# Designing a minibinder against a Streptomyces VOC family protein

The target is a VOC family protein from Streptomyces.

Target sequence: MTILKTYARLWTDDLDHALPLLEQLTGEQPHLRLAFEKVGLAAIGDFLVIAGPAEERAKYGHASATVVVEDLDALQATLVAAEATITTPVTDGPTGRFLYARHADGAGVEYVEWNRQLVGRLIRA

Starting binder sequence: SKPAVTRLMARAQQIVLTIFPEYEDSPNSDAEEEEKYKNEARSEVKELFAEDEEVSEEEKEELMEEMEEFMEEQLEFIRKRKQ

Modelled complex:
Amino acid sequence: MTILKTYARLWTDDLDHALPLLEQLTGEQPHLRLAFEKVGLAAIGDFLVIAGPAEERAKYGHASATVVVEDLDALQATLVAAEATITTPVTDGPTGRFLYARHADGAGVEYVEWNRQLVGRLIRA
Amino acid sequence: SKPAVTRLMARAQQIVLTIFPEYEDSPNSDAEEEEKYKNEARSEVKELFAEDEEVSEEEKEELMEEMEEFMEEQLEFIRKRKQ
């Protein structure tokens, strides 16, 4: 269940409005950019930027972080043993499988197991 | 169904996201090289769609059009990074 990367989530109306400052602050270009469902997503440094109309990005507002893990099934077992609630079951996403959880203390987090090729190229490159 | 369509689209996007980054490392940056990566992804996406039994052929046709747009967006992103 090793944590490979943690992203702080940011919400905006348009990726191109948010990205210039983040490029300046991190000194990096985005390493991932895509549309999924009705939002745009961009990963840059340790930020995951979620862009779209207020109604659409609000669907992502319950989680403050996206945590890339090596083994999602093992992580889920640990969360359940620690009395977290699984609020979105394991689901296929564009980078791999993900779930959403609410920890016993109320924290909301997306946990994702990325495709191994993406991990190698984008996280461990 | 909508959940089945979303799941199939996500899997198709994963194919593109695993194939296309190799283009970024390619010394060639022309349309012929891009077409090679598109054709590789198309072949795998078509195999994925052919194995699916929950999504209709009409929905698969619409998804293929969406995948063409997704591929072009990914190539534009990669072109920017290669410069």

All structures and binding outcomes here are computational predictions, not experimental measurements.

## Design 1: Gln74Met

Swapping the binder's Gln74 for methionine is predicted to make it bind far worse. In the starting binder, this glutamine on helix 3 hydrogen bonds to the backbone of Arg33, in a target strand. With methionine, the binder cannot be placed reliably on the target. The two side chains are similar in size, so the likely problem is the missing amide, which could satisfy an exposed backbone group. The starting binder remains the running best.

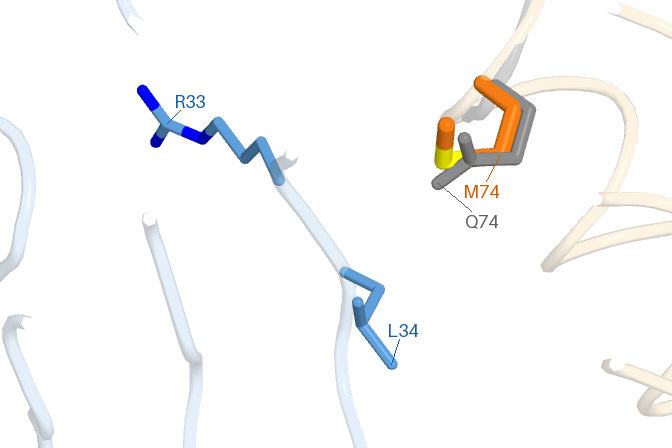
Gln74Met laid onto the earlier pose beside target Arg33 and Leu34, with the old side chain in gray, the new one in orange and target residues in blue. In every panel, a dashed line is a polar contact in that particular model; the text goes by what most predictions agree on, which may be fewer bonds.

## Design 2: Asp25Tyr and Arg81His

Together, Asp25Tyr and Arg81His are predicted to bind much worse. Asp25, on binder helix 1, forms a salt bridge with target Arg121, whereas the neutral tyrosine finds no lasting partner. On helix 3, Arg81 hydrogen bonds to the backbone of target Pro30, and the shorter histidine bonds to target Gln29 instead. Binder Gln14 and Thr18 also stop packing against target Asn115. Losing the salt bridge is a plausible cause, but either swap could be responsible. Neither is kept.

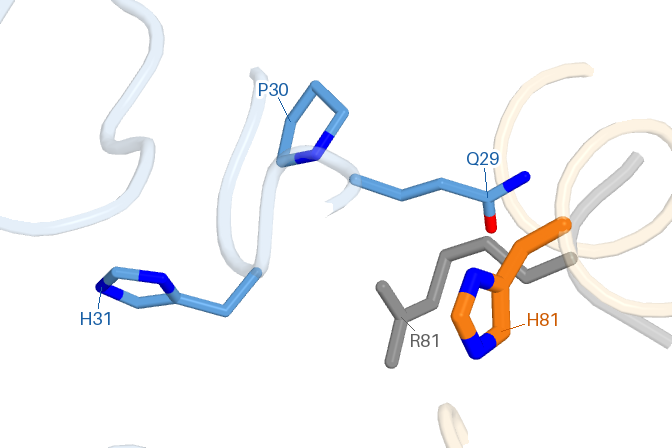
Arg81His near target Gln29, Pro30 and His31.

## Design 3: Arg7Ser

With Arg7Ser, the binder is predicted to bind better. Arg7, early in helix 1, rests against target Asp92 without forming a salt bridge, while serine gives that carboxylate a hydrogen bond. Binder Ala10 now touches Asp92 too, and binder Gln14 reaches target Thr95, although binder Arg11 loses its salt bridge to Asp92. The smaller side chain may let the helix settle more snugly against the target. This design becomes the running best.

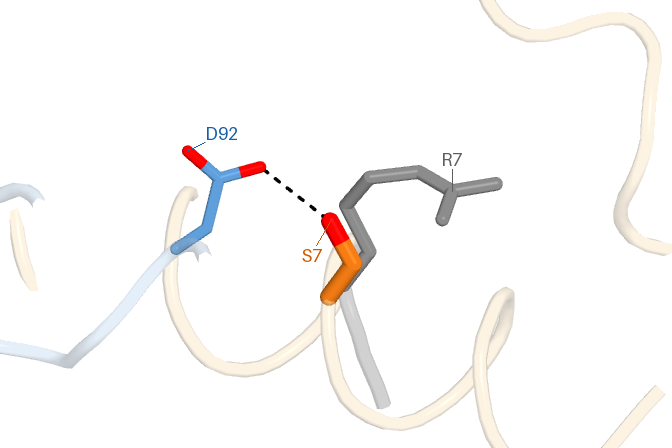
Arg7Ser next to target Asp92.

## Design 4: Gln14Phe

Gln14Phe is predicted to bind far worse than the running best. Gln14, on binder helix 1, lies against target Pro94, Thr95 and Asn115 and hydrogen bonds to Asn115. Phenylalanine keeps that packing and adds target Gly96, but it cannot make the hydrogen bond.

Along the helix, binder Ser7 and Ala10 lose their contacts with target Asp92, and binder Thr18 leaves target Gln117. A new salt bridge from binder Glu24 to target Arg121 does not make up for this. The bulky ring probably shifts the helix, so the swap is dropped.

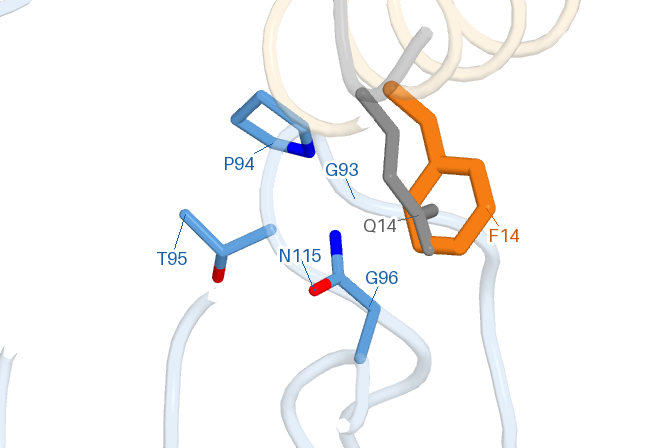
Gln14Phe among target Gly93, Pro94, Thr95, Gly96 and Asn115.

## Design 5: Lys80Arg

Predicted binding is about the same with Lys80Arg. Lys80, near the end of binder helix 3, has no persistent contact with the target. Arginine brings its positive charge close to target Arg33, which could be repulsive, yet no clear penalty appears. Flexible surface side chains may have room to avoid each other. The running best keeps lysine.

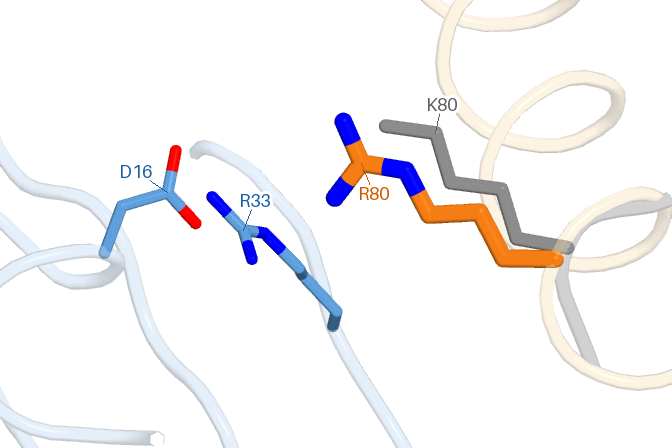
Lys80Arg with target Asp16 and Arg33.

## Design 6: Phe77Leu

Phe77Leu gives a binder that is predicted to bind much worse. The ring of Phe77, on helix 3, spreads across target Pro30, His31, Leu32 and Arg33, where a loop runs into a strand. Leucine reaches only Arg33. Both side chains are hydrophobic, which suggests that this patch depends on the breadth and flatness of the ring as well. Phenylalanine stays.

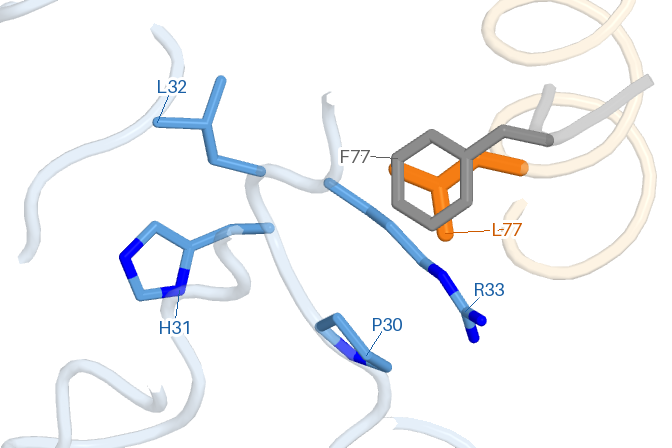
Phe77Leu beside target Pro30, His31, Leu32 and Arg33.

## Design 7: Leu17Arg and Tyr23Phe

The combination of Leu17Arg and Tyr23Phe is predicted to bind far worse. Both positions are on binder helix 1. In the running best, Leu17 nestles against target Leu32, Pro94 and Leu118, while Tyr23 makes no regular contact. The variant has no dependable binding arrangement. Forcing a charge into that hydrophobic patch is the likelier culprit, though an effect of Tyr23Phe on the binder's own fold cannot be excluded. Both swaps are discarded.

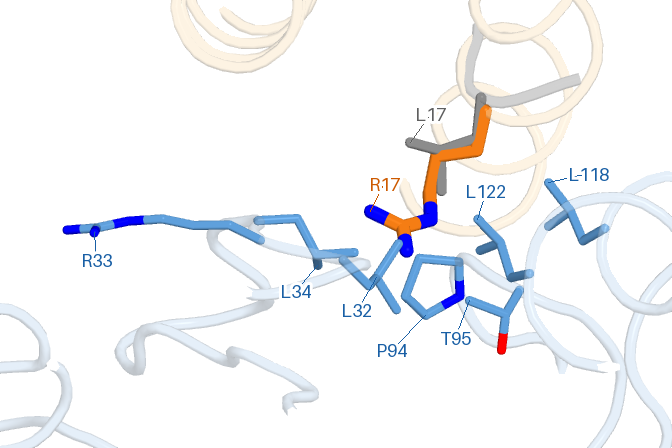
Leu17Arg laid onto the earlier pose, with target residues including Leu32, Pro94 and Leu118.

## Design 8: Arg11Asn and Phe77Lys

When Arg11Asn is paired with Phe77Lys, the binder is predicted to bind much worse, and its position on the target becomes uncertain. In the running best, Arg11 leans on target Asp92 and Phe77 covers the stretch from target Pro30 to Arg33. Lysine replaces that ring with a narrow, charged chain near the positive Arg33. Since even leucine fares badly at position 77, this could be enough to explain the result, leaving the effect of Asn11 unknown. The running best is unchanged.

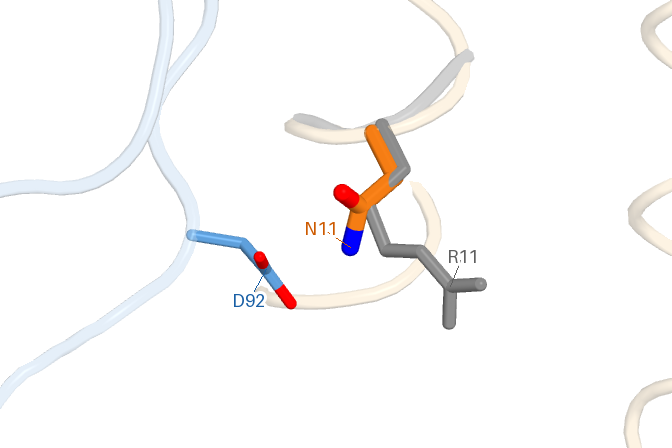
Arg11Asn laid onto the earlier pose next to target Asp92.

## Design 9: Thr18Ile

Thr18Ile is predicted to bind about as well as the running best. Thr18, on binder helix 1, touches target Gln117 and has a backbone hydrogen bond with target Arg121. Isoleucine contacts Gln117 and target Asn115 but lacks that bond, and binder Gln14 slips off target Thr95. The gains and losses seem to cancel, so a hydrophobic side chain is tolerated here without being an advantage in itself. Threonine is retained.

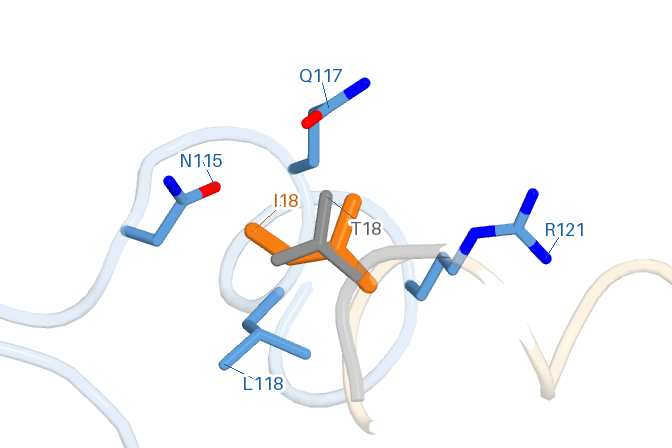
Thr18Ile with target Asn115, Gln117, Leu118 and Arg121.

## Design 10: Glu22Lys

Reversing a charge with Glu22Lys leaves predicted binding essentially unchanged. Glu22, on binder helix 1, only grazes target Arg121, and lysine has no stable contact at all. Elsewhere, binder Glu24 gains a salt bridge to Arg121 and binder Gln14 loses touch with target Thr95. Position 22 appears too peripheral for its charge to matter much. The swap is not carried forward.

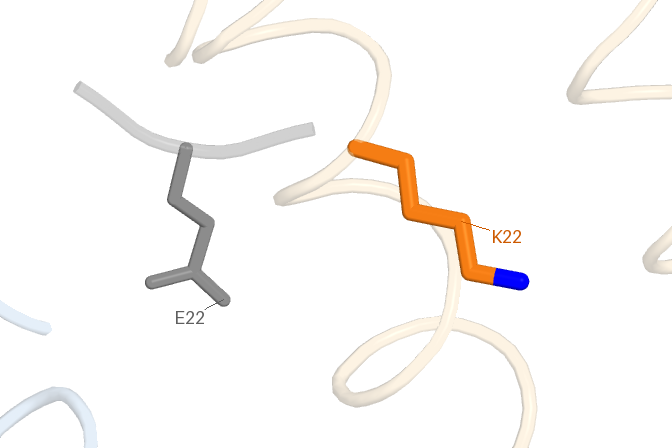
Glu22Lys, with the old binder laid onto the new pose and no target residue close enough to be drawn.

## Design 11: Ala10Glu

After Ala10Glu, the binder is predicted to bind far worse. The methyl group of Ala10, on helix 1, fits against target Phe36, Asp92 and Gly93. With glutamate, no trustworthy placement emerges. A longer side chain probably has no room where the helix comes this close, and its negative charge would sit next to that of Asp92. Size and charge may both contribute. Alanine stays.

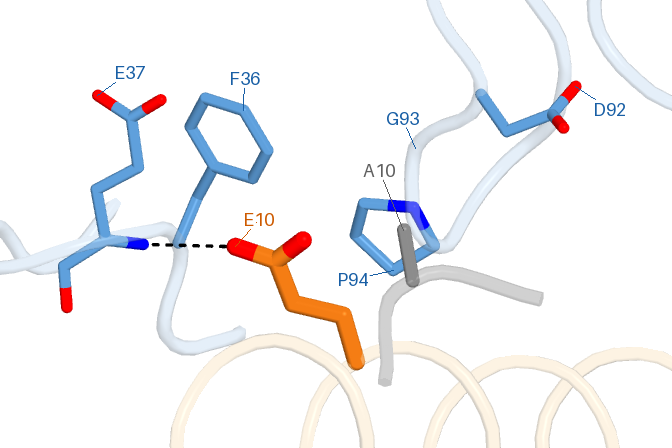
Ala10Glu among target Phe36, Glu37, Asp92, Gly93 and Pro94.

## Design 12: Leu17Ser and Gln74Lys

Leu17Ser with Gln74Lys is predicted to bind much worse, and the way this binder docks is unresolved. Serine is too small and polar to be a likely substitute for Leu17 against target Leu32, Pro94 and Leu118. Lysine removes the amide that bonds to the backbone of target Arg33 and adds a like charge near that arginine. Either change could do the damage, so the pair does not establish how much Leu17 matters. Both are left behind.

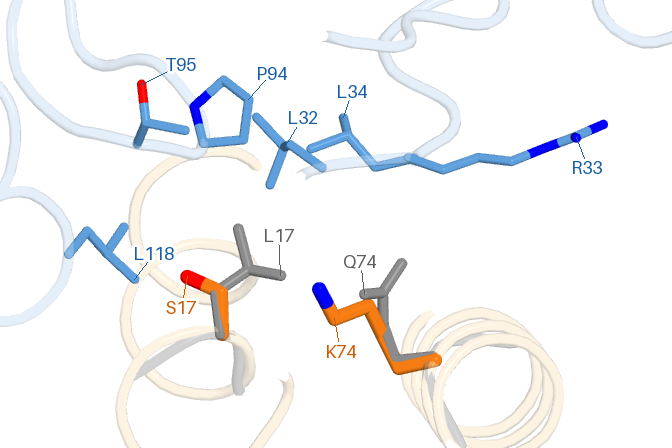
Leu17Ser and Gln74Lys laid onto the earlier pose, with target residues including Leu32, Arg33, Pro94 and Leu118.

## Design 13: Arg11Gln and Arg81Ala

A binder carrying Arg11Gln and Arg81Ala is predicted to bind worse. Glutamine at position 11 still lies against target Asp92, as arginine does. Arg81 only brushes target Gln29, Pro30 and His31 in the running best, and alanine gives up even that. Binder Gln14 also loses target Thr95. These small changes do not clearly explain the decline, although removing positive charge near Asp92 could play a part. Both arginines are kept.

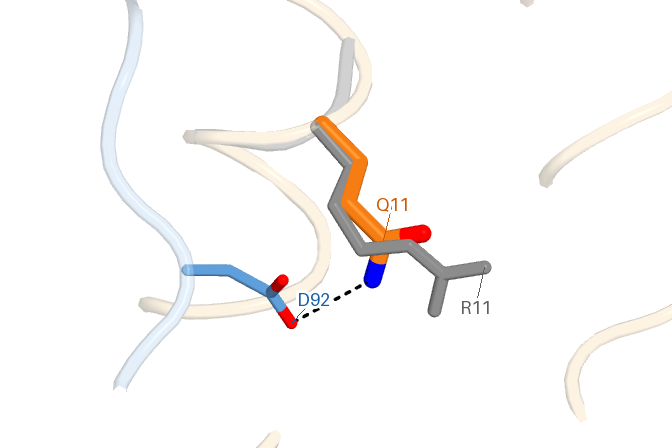
Arg11Gln next to target Asp92.

## Design 14: Ser7Ala and Gln74His

Making Ser7Ala and Gln74His together gives a design predicted to bind far worse, with no well-defined position on the target. Alanine lacks the hydroxyl that Ser7 offers to target Asp92. Histidine can form hydrogen bonds, but its shorter, stiffer side chain may not meet the backbone of target Arg33 as Gln74 does. Methionine, lysine and histidine at position 74 all coincide with an uncertain complex, although only methionine is tested alone. The running best stands.

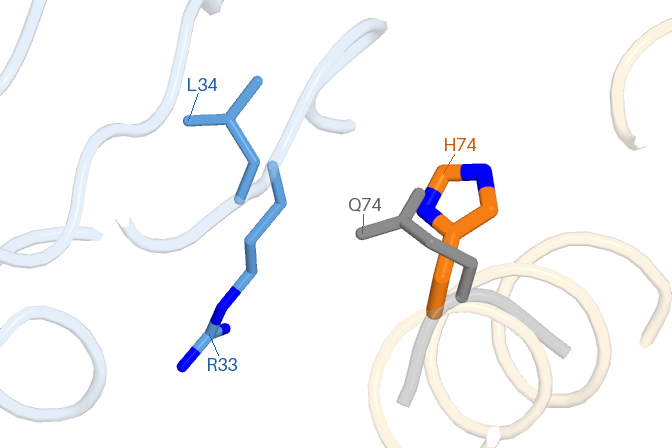
Gln74His beside target Arg33 and Leu34.

## Design 15: Arg11Pro

The Arg11Pro binder is predicted to bind much worse. Where Arg11 rests against target Asp92, proline hardly reaches it. Binder Ser7 also loses its hydrogen bond to Asp92, and binder Ala10 no longer touches that residue. Proline cannot donate the backbone hydrogen bond that a helix needs, so it probably distorts this part of helix 1 and pulls its neighbours out of place. The swap is rejected.

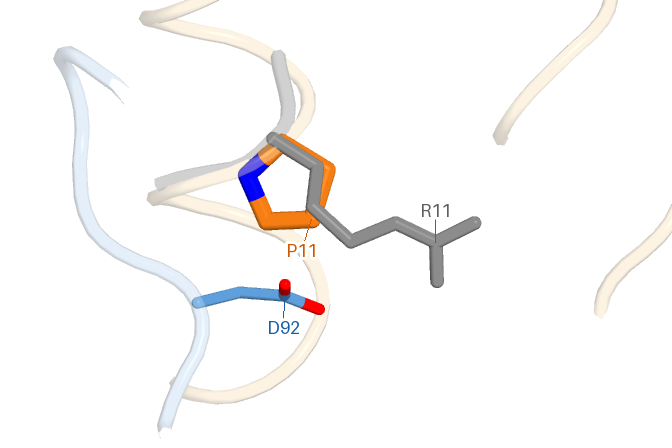
Arg11Pro next to target Asp92.

## Design 16: Thr18Val and Pro21Leu

Thr18Val and Pro21Leu together are predicted to bind better. On helix 1, valine keeps the contact that Thr18 has with target Gln117 and adds target Asn115 and Leu118, while giving up the backbone hydrogen bond with target Arg121. Pro21 has no consistent contact in the running best, but leucine lies against Gln117, Leu118 and Arg121, and a backbone hydrogen bond to Arg121 now comes from this position.

The new side chains are about a helical turn apart and appear to form a shared hydrophobic surface against the target's helix. Replacing proline may also steady the binder's backbone. Neither swap is tested alone, so the credit goes to the pair, and this design becomes the running best.

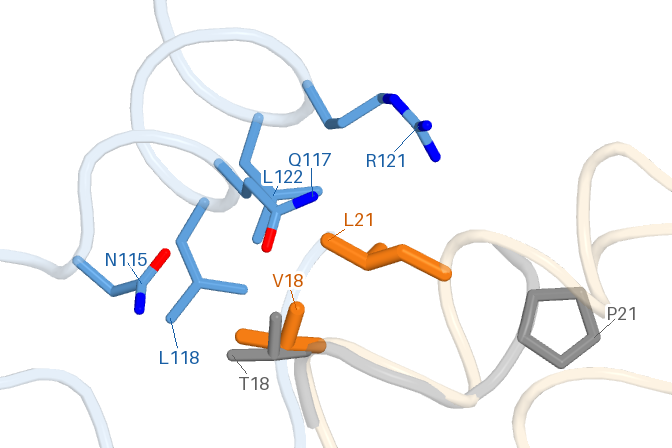
Thr18Val and Pro21Leu with target Asn115, Gln117, Leu118, Arg121 and Leu122.

## Design 17: Lys80Arg

On the new running best, Lys80Arg again makes no real difference to predicted binding. Binder Lys80 now skims target Gln29, and arginine once more puts a positive charge near target Arg33. The matching result in both backgrounds suggests that this edge position accepts either basic side chain. Lysine stays.

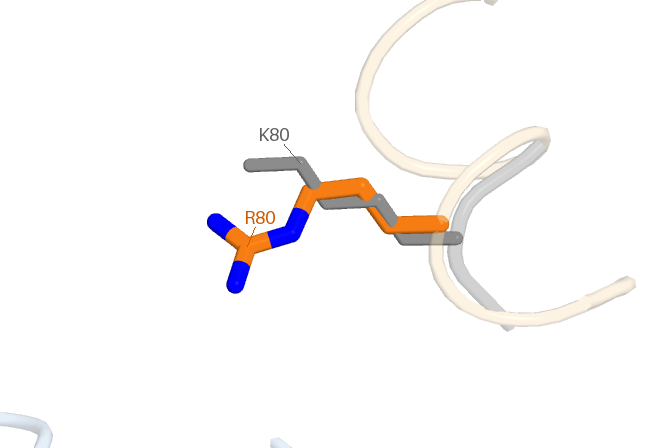
Lys80Arg, with no target residue near enough to be drawn.

## Design 18: Glu51Ala and Glu61Ala

With Glu51Ala and Glu61Ala, the design is predicted to bind much as before. Position 51 is on binder helix 2 and position 61 on helix 3, and neither engages the target as glutamate or as alanine. Alanine suits helices, and these charges are apparently dispensable for the modelled interface. The swaps are not adopted.

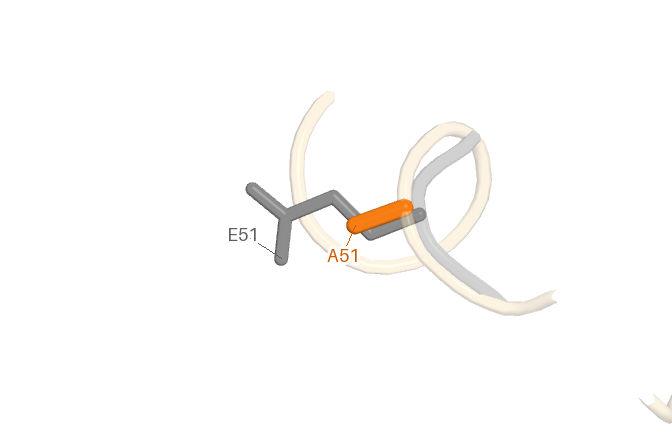
Glu51Ala, with no target residue within drawing range.

## Design 19: Val18Trp

Val18Trp is predicted to bind worse. Binder Val18 fits against target Asn115, Gln117 and Leu118, whereas the much larger tryptophan touches only Gln117. Binder Gln14 stops packing against Asn115 and gains a hydrogen bond to the backbone of target Gly93, while binder Leu21 picks up target Leu122. The ring seems too big for a site that accepts threonine, valine and isoleucine, and it probably nudges the helix aside. Valine is kept.

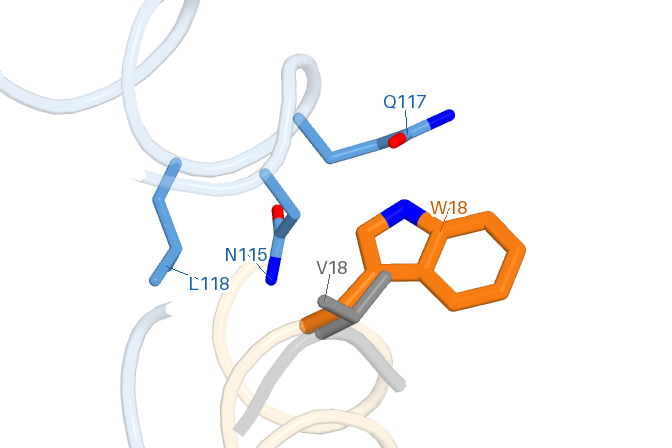
Val18Trp beside target Asn115, Gln117 and Leu118.

## The final binder and what the target wants

The best design overall is Design 16, which carries Arg7Ser, Thr18Val and Pro21Leu. It is predicted to bind better than the starting binder, and its interface is modelled with confidence.

Final binder sequence: SKPAVTSLMARAQQIVLVIFLEYEDSPNSDAEEEEKYKNEARSEVKELFAEDEEVSEEEKEELMEEMEEFMEEQLEFIRKRKQ

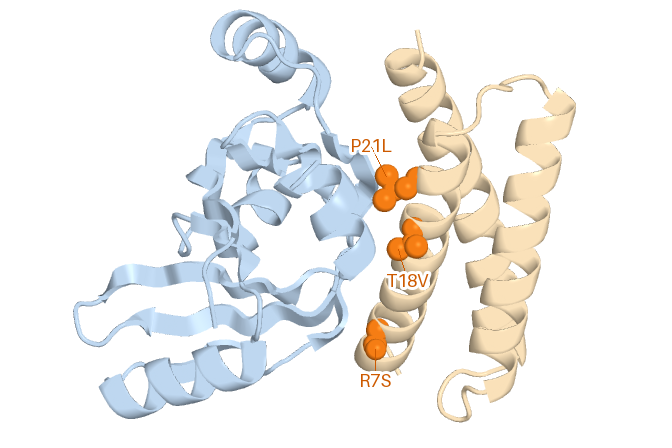
The whole final complex, with the target in pale blue, the binder in pale orange and the side chains that differ from the start as orange spheres.

Where binder helix 1 meets target Asp92, the predictions favor small side chains: a hydrogen-bonding serine at position 7 and alanine at position 10. Position 11 should keep the helix intact, with arginine the best-supported choice. Further along, they favor the amide of Gln14, which bonds to target Asn115, and the moderately sized hydrophobic pair Val18 and Leu21 against target Gln117 and Leu118.

On binder helix 3, the predictions favor Gln74 for its hydrogen bond to the backbone of target Arg33, and the broad ring of Phe77 over target Pro30 to Arg33.

Binder Leu17, Asp25 and Arg81 are sensible to keep, although they are only changed alongside other swaps and Leu17 is not among the final model's main contacts. Binder Gln13, which bonds to the backbone of target Ala35, and Phe70, which rests on target Leu34, belong to the interface but are untested. Positions 22, 51, 61 and 80 tolerate the swaps tried.

The predictions argue against glutamate at binder position 10, proline at 11, bulky rings at 14 or 18, losing the amide at 74 and shrinking the side chain at 77.